# Tuning a minibinder against the sheet of an NTF2 family protein

The starting design is a 68-residue minibinder that lays three strands across the sheet of its target, a nuclear transport factor 2 family protein from Pseudomonadota (possibly one domain of it).

Target: MQRTVHDYLKALEAGDADKAASLFIPDGWVESPFLGRLPVRQFIKKVAESSKGTKLTVHDVLVSAEGHLRAVAYYLYDWRLKDGSRVAFDCADVFNFDPSSGRIQSIVLVYDTHPVRGVVESKYP

Starting binder: SIYSKGYLIELYEVKGELFLILEIKGKYKVFPNYDSENYDLMKKTFKTLEEARKIVKEEIKKFLEKLN

The predicted pose of the binder on its target:
């Protein structure tokens, strides 16, 4: 469980959609506040398309206290975008694992949107 | 394997959004999944689970008020 989380974070940092997808079940998905729910390959490609460079700093990988097949990756996402802007924010990605294969079924991103709202949103009045 | 230094203690799912209480090194953190006016909440720690529960319930209430 924790090793799979670290492998995913390395793939995310590298923008490696193929490696990231290999860690999921075939119908696996990622949900984020700004991109919604996407198949994992599409999610990684969209993030990589907007990125000039990404660095992830892991704070901890947390397991369910009640023994559910669930983990949280708690980390700093340091994101340089192709338009020259830069934003860093803490994330708490919630991983749900498939019991039959041990691969990732889904990830739900939970993060502080305040630092990124002006960067990722199209516009506001 | 890589060992956790803490736990996911509680997960609240409200109107499709997740609210988390994490325990790290005996202290608690709260993660709201919405545009909270409590800036830097995710950087704060709380000494007890009861404090963290109070905060997460306040955030859920504010989230629900924003939906109306």
């Amino acid at each position: 469980m924790q090793r799979t989380v670290h492998d995913y974070l390395k793939a995310l940092e590298a923008g490696d959609a193929d490696k990231a997808a290999s860690l999921f079940i075939p119908d696996g998905w990622v949900e984020s506040p700004f991109l919604g729910r996407l198949p994992v390959r599409q999610f990684i490609k969209k993030v990589a398309e907007s990125s000039k460079g990404t660095k992830l700093t892991v704070h901890d990988v947390l397991v369910s206290a009640e023994g559910h097949l669930r983990a949280v990756a708690y980390y700093l996402y340091d994101w340089r975008l192709k338009d020259g802007s830069r934003v860093a924010f803490d994330c708490a990605d919630v991983f749900n694992f498939d019991p039959s294969s041990g691969r990732i079924q889904s990830i739900v991103l939970v993060y502080d949107t305040h630092p990124v709202r002006g960067v990722v949103e199209s516009k506001y009045p | 394997s890589i060992y956790s230094k803490g736990y996911l203690i509680e997960l609240y799912e409200v109107k499709g959004e997740l609210f988390l209480i994490l325990e790290i090194k005996g202290k608690y953190k709260v993660f709201p999944n919405y545009d909270s006016e409590n800036y830097d909440l995710m950087k704060k720690t709380f000494k007890t689970l009861e404090e963290a529960r109070k905060i997460v319930k306040e955030e859920i209430k504010k989230f629900l008020e924003k939906l109306n």

On the binder's first strand, Leu8 makes backbone hydrogen bonds with target Val63 and Ala65. The second strand sets Leu18, Leu20, Leu22 and Ile24 against a hydrophobic patch formed by target Leu62, Val72, Tyr74, Val94, Val108 and Val110. The third contributes Lys29 and Phe31, and the loop after it reaches the target between Val110 and Arg117.

All structures and binding changes here are computer predictions, with nothing measured at the bench. Each trial mutates the parent, meaning the best binder so far, and is compared with it.

## The strands across the sheet

Trial 1 changes Gly6 to Ala, Leu11 to Phe and Pro32 to Asp. Gly6 grazes target Asp60, Leu62 and Val63, Leu11 rests on target Arg70, and Pro32 skims target Val110. The calculation disfavors the set. Ala6 gains a backbone hydrogen bond with target Val63 and Phe11 reaches target Val94, but binder Ser4 loses its hydrogen bond to target Val61. A charged Asp32 beside a valine may also be costly, though the effects cannot be separated.

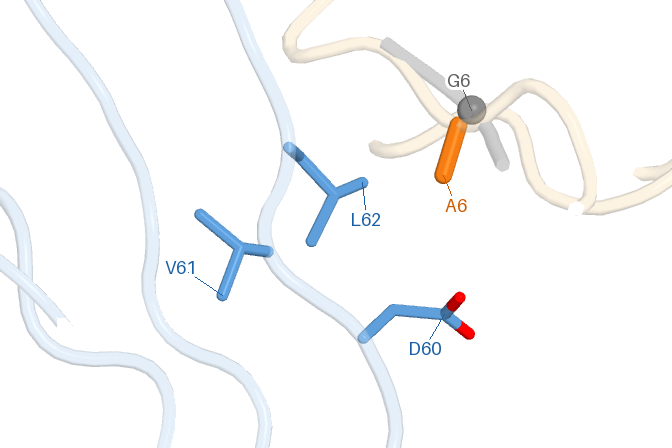
Gly6 to Ala near target Asp60, Val61 and Leu62, with the old residue gray, the new one orange and the target's residues blue. These views use one predicted model apiece and draw its polar contacts as dashes; the text goes by what most predictions agree on, which may be fewer bonds.

Trial 2 mutates Leu18 to Tyr on the second strand, where the leucine lies against target Val94 and Val108. The calculation sees little difference, so the parent stays. Tyrosine covers the same two valines, and its extra bulk apparently adds nothing.

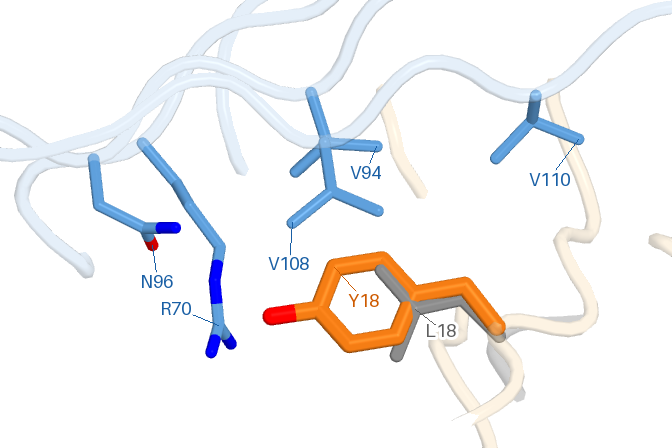
Leu18 to Tyr, with target Val94, Val108 and Val110.

Trial 3 pairs Ile9 to Met with Ile24 to Val. Ile9 only brushes target Ala65, while Ile24 sits on target Leu62 and Tyr74. The pair is favored by the calculation and carried forward. Met9 settles against Ala65, and the smaller Val24 keeps both partners. Either the flexible methionine or the trimmed side chain could improve the fit.

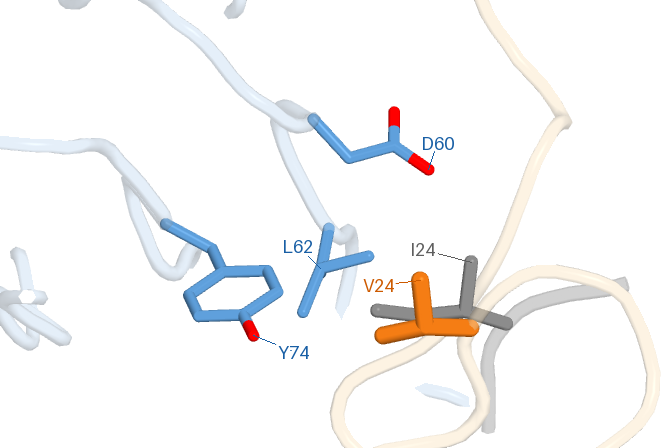
Ile24 to Val beside target Asp60, Leu62 and Tyr74.

In trial 4 the mutation is Leu11 to Arg, at the first-strand position that leans on target Arg70. It is strongly disfavored, and the binder can no longer be placed reliably. A likely reason is repulsion: leucine can lie along the hydrocarbon part of Arg70, whereas arginine brings a second positive charge.

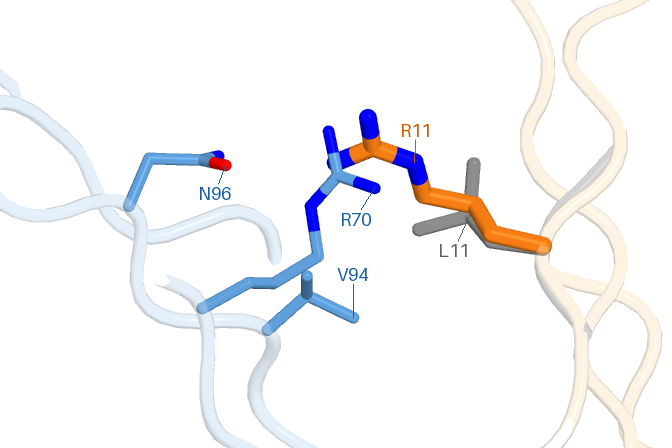
Leu11 to Arg, overlaid on the parent's pose, with target Arg70, Val94 and Asn96.

Trial 5 changes Pro32 to Val on the third strand, where proline makes glancing contact with target Val110. The calculation favors it, and Val32 joins the parent. Valine itself hardly meets the target, but binder Phe31 now reaches target Asp90 and binder Asp35 gains hydrogen bonding to target His114. Since valine suits a strand, the benefit may come from how it positions nearby residues.

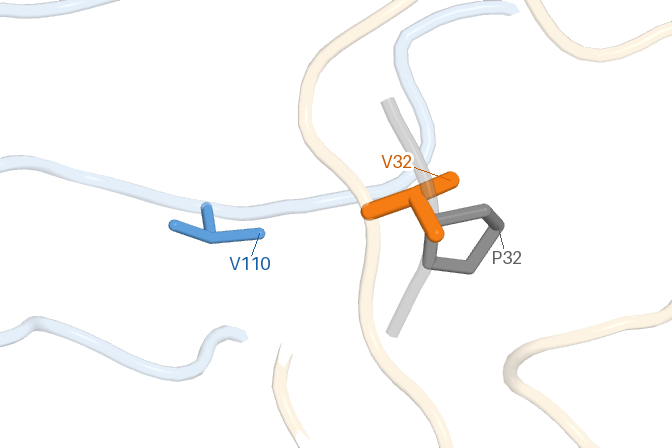
Pro32 to Val next to target Val110.

## The flanking loops and neighboring strands

Trial 6 combines Ser1 to Asp, Tyr7 to Met and Tyr39 to Phe. Ser1 has no stable partner, Tyr7 covers target Val63 and Ala65, and Tyr39 touches target His114. This combination is disfavored by the calculation. The replacements show the same contacts as the originals, leaving the result unexplained.

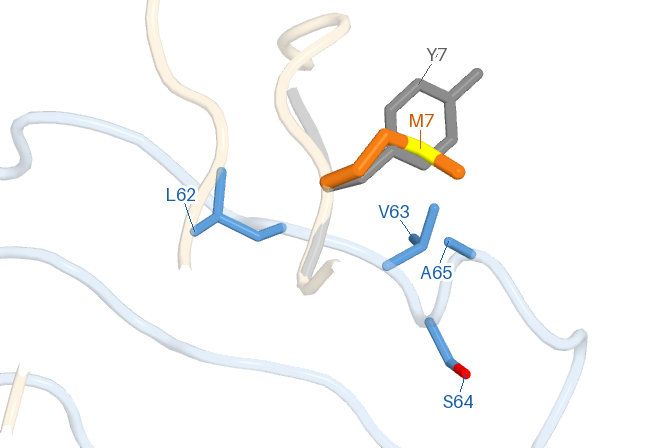
Tyr7 to Met along target Leu62, Val63, Ser64 and Ala65.

Trial 7 makes Glu23 to Ile and Asp35 to Trp. Glu23 grazes target Leu62, while Asp35 hydrogen-bonds to target His114 and forms a salt bridge with target Arg117. The calculation is about neutral, and neither mutation is kept. Ile23 stays peripheral, and Trp35 lies against target Phe34, Thr113 and Arg117, so new packing may roughly repay the lost polar bonds.

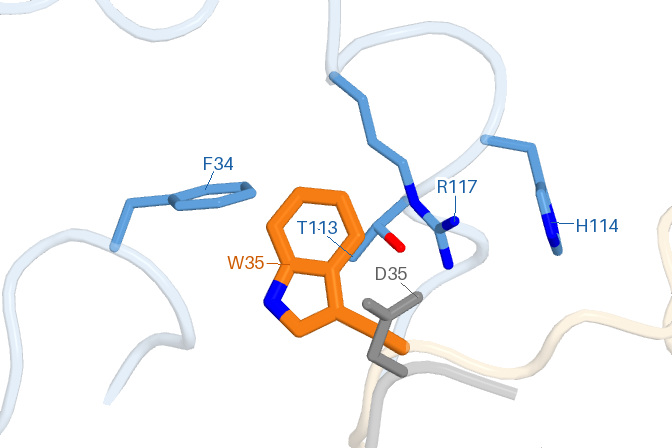
Asp35 to Trp among target Phe34, Thr113, His114 and Arg117.

Trial 8 introduces Gly6 to Leu and Lys29 to Trp. The glycine sits close to target Asp60, Leu62 and Val63, and the lysine lies on target Tyr74. The calculation heavily disfavors the pair and finds no dependable binding arrangement. Either larger side chain might crowd the interface, and losing glycine could also strain the loop.

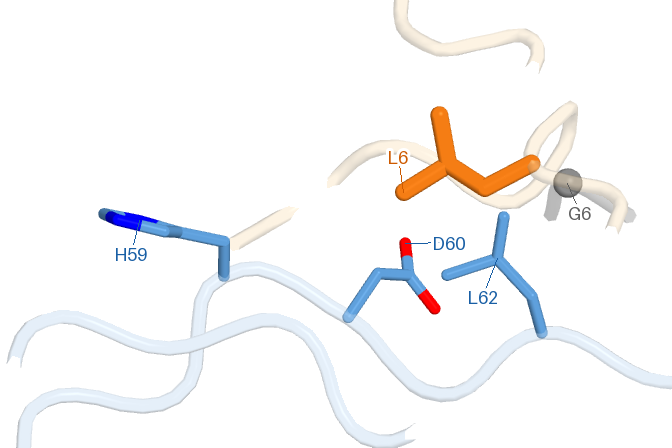
Gly6 to Leu near target His59, Asp60 and Leu62.

## Around target Tyr74 and Ala92

Trial 9 tests Leu22 to Trp with Asp35 to His. Leu22 contacts target Leu62 and Val72, and Asp35 holds its polar links to target His114 and Arg117. The variant is strongly disfavored. Trp22 spreads onto target Tyr74 and Ala92, but binder Val24 and Lys29 come off Tyr74, and His35 finds no lasting partner. The indole may wedge its neighbors away just as the loop loses an anchor.

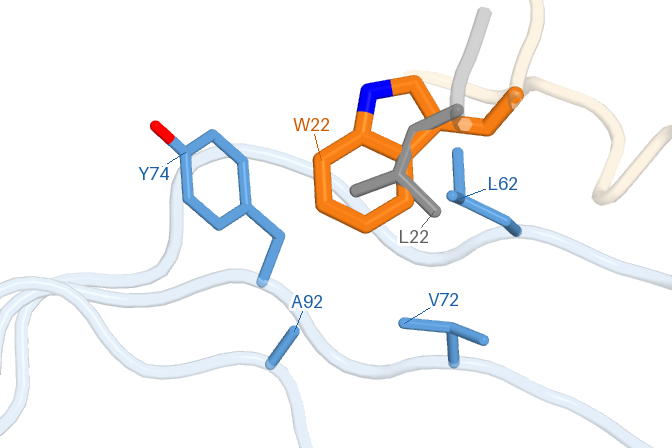
Leu22 to Trp over target Leu62, Val72, Tyr74 and Ala92.

Trial 10 changes Tyr3 to Ser and Phe31 to Leu. Tyr3 has no consistent contact, whereas Phe31 spans target Tyr74, Asp90, Ala92 and Val110. The calculation disfavors this by a wide margin. Leu31 retains only Tyr74, and binder Asp35 loses hydrogen bonding to target His114. Leucine probably lacks the reach for this site, although Ser3 may contribute.

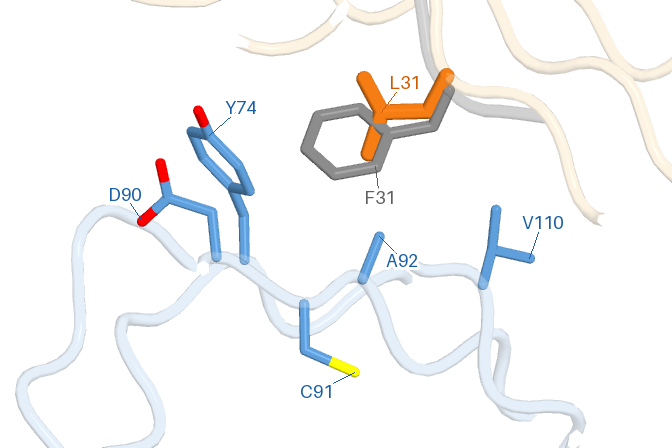
Phe31 to Leu, with target Tyr74, Asp90, Ala92 and Val110.

Trial 11 brings together Met9 to Ile, Asn33 to Gly and Met42 to Trp. Met9 touches target Ala65, Asn33 target Val110, and Met42 target Tyr111 and Asp112. Favored by the calculation, the trio becomes the parent. Trp42 keeps the methionine's partners and adds target Asp90, Cys91, Ala92 and Val110, while binder Asp35 gains a hydrogen bond to target Thr113. Ile9 and Gly33 make only light contact, and binder Leu20 and Val24 lose some packing. The broad indole is a plausible source of the gain, though glycine may help the loop accommodate it.

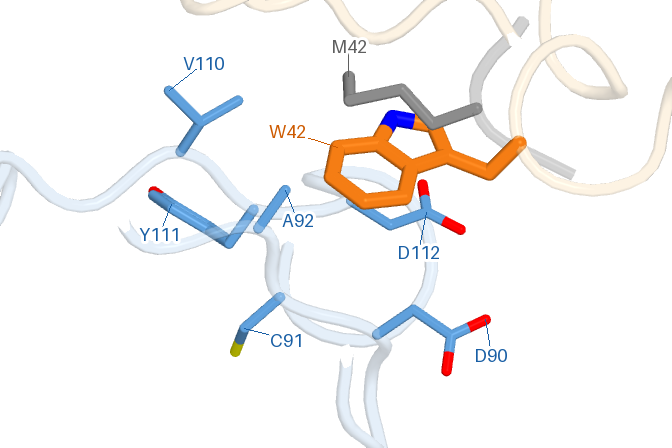
Met42 to Trp against target Asp90 through Ala92 and Val110 through Asp112.

Trial 12 couples Ser1 to Glu with Phe31 to His. In this parent, the Ser1 backbone hydrogen-bonds to target His6, and Phe31 bridges target Tyr74 and Ala92. The result is sharply disfavored. Glu1 loses the His6 bond, and His31 keeps only Tyr74. As with leucine, the missing Ala92 contact may matter, and a polar ring probably suits the site poorly.

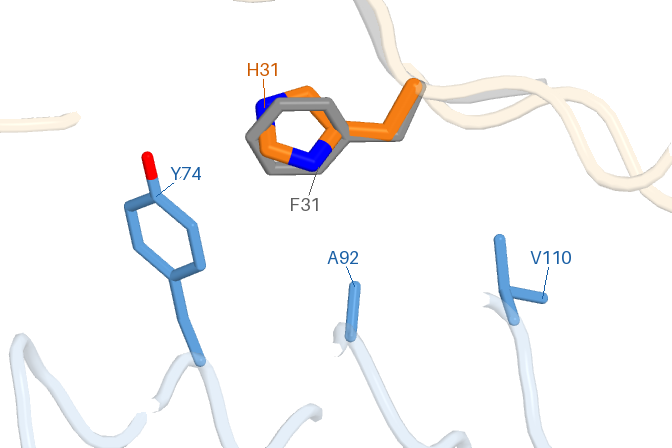
Phe31 to His near target Tyr74, Ala92 and Val110.

## The hydrophobic patch and its rim

Trial 13 repeats Leu18 to Tyr in the current parent, where the leucine touches target Val94 and Val108. This time the calculation disfavors it. Tyr18 shifts from Val94 toward target Val110, and binder Tyr39 loses its hold on target Arg117. The larger ring may nudge the remodeled loop, which would explain why an earlier parent tolerates it.

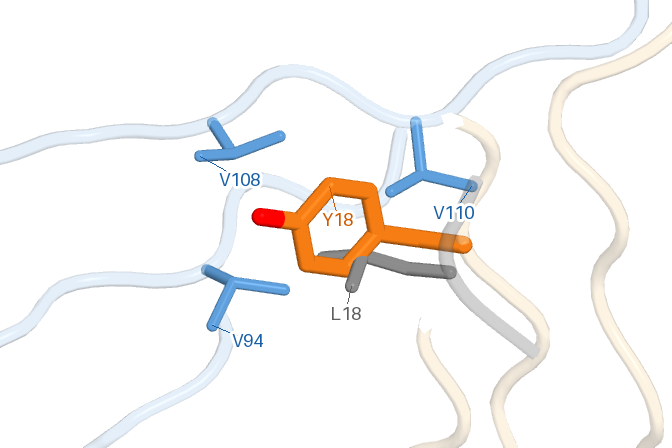
Leu18 to Tyr over target Val94, Val108 and Val110.

Trial 14 makes Ser1 to Val and Lys29 to Arg, at residues that contact target His6 and Tyr74, respectively. The pair is disfavored by the calculation. Arg29 stays on Tyr74, and binder Leu20 and Val24 regain packing, but Val1 lets go of His6. That loss may count, though the contacts give no clear explanation.

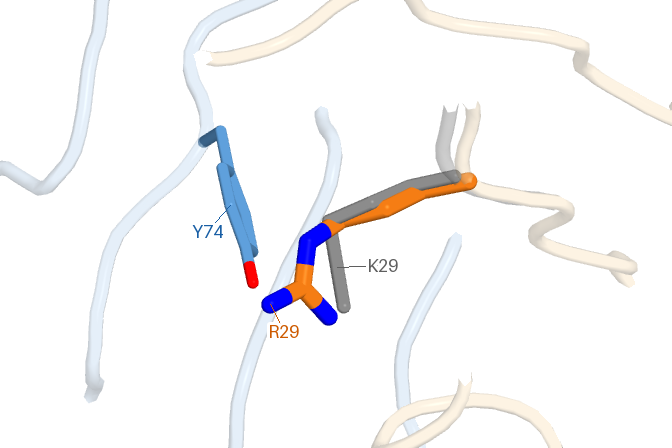
Lys29 to Arg beside target Tyr74.

Trial 15 changes Phe31 to Met and Val32 to Pro. Phe31 rests on target Tyr74 and Ala92, while Val32 skims target Val110 and Tyr111. The calculation favors the pair, and both are kept. Met31 holds both partners, Pro32 stays peripheral, and packing returns for binder Leu20 on target Val110 and binder Val24 on target Leu62 and Tyr74. Long, flexible methionine may preserve the bridge while letting the second strand settle, but its effect is not separated from proline's.

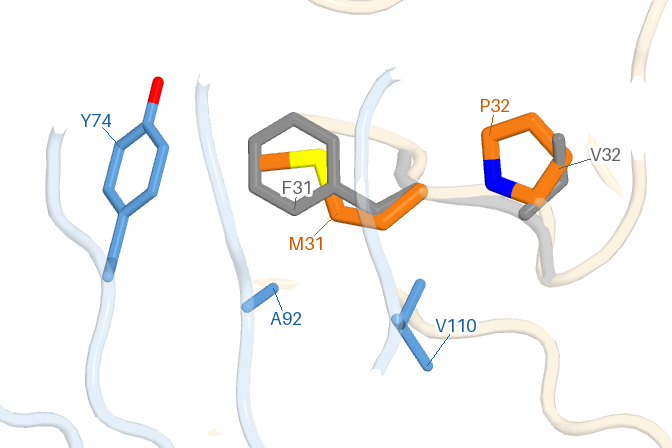
Phe31 to Met and Val32 to Pro, with target Tyr74, Ala92 and Val110.

Trial 16 pairs Leu8 to Ala with Leu11 to Phe. Both leucines lean on target Arg70, and Leu8 also covers target Val72. The calculation disfavors the change. Ala8 keeps the backbone hydrogen bonds but loses Arg70, while Phe11 extends to target Val72 and Val94. Either the lost packing or the added bulk could be responsible.

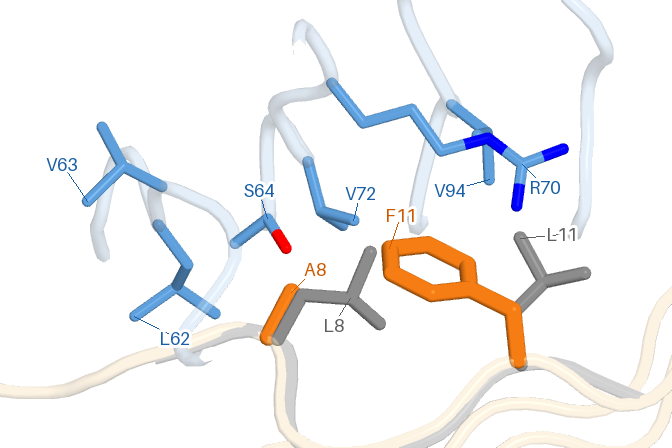
Leu8 to Ala and Leu11 to Phe near target Val63, Arg70, Val72 and Val94.

## The whole interface

The best design is the one from trial 15, which the calculation strongly favors over the start and places confidently on the target. It carries Ile24 to Val, Phe31 to Met, Asn33 to Gly and Met42 to Trp, with positions 9 and 32 back at their original residues.

Final binder: SIYSKGYLIELYEVKGELFLILEVKGKYKVMPGYDSENYDLWKKTFKTLEEARKIVKEEIKKFLEKLN

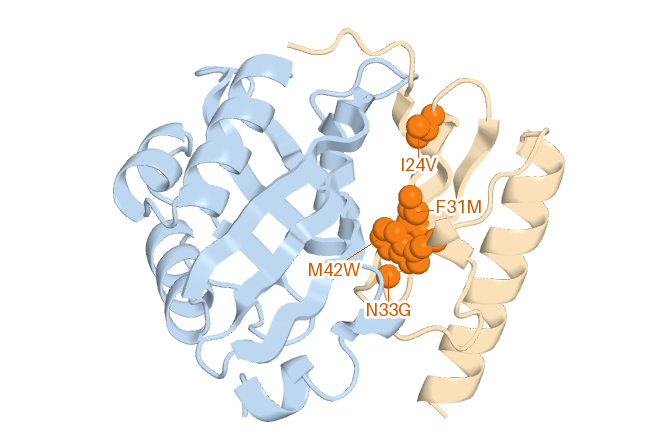
The final complex, with the target pale blue, the binder pale orange and side chains that differ from the start as orange spheres.

The predictions favor a binder that pairs its backbone with target Val63 and Ala65 and covers the sheet with aliphatic side chains: leucines at 8, 11, 18, 20 and 22, and valine at 24. Position 31 does best with a nonpolar residue that reaches both target Tyr74 and Ala92, as Met and Phe do. In the binder's loop, the favored arrangement has Trp42 spread across the target's Ala92 and Val110 region, accompanied by Gly33, with Asp35 and Tyr39 engaging target Arg117.

The clearest thing to avoid for predicted binding is arginine at binder position 11, facing target Arg70. Tyrosine at 18 is neutral at best. With less certainty, because these come in combination with other mutations, the predictions also argue against enlarging Gly6, putting aromatic bulk at 11 or 22, shrinking Leu8, or placing Leu or His at 31.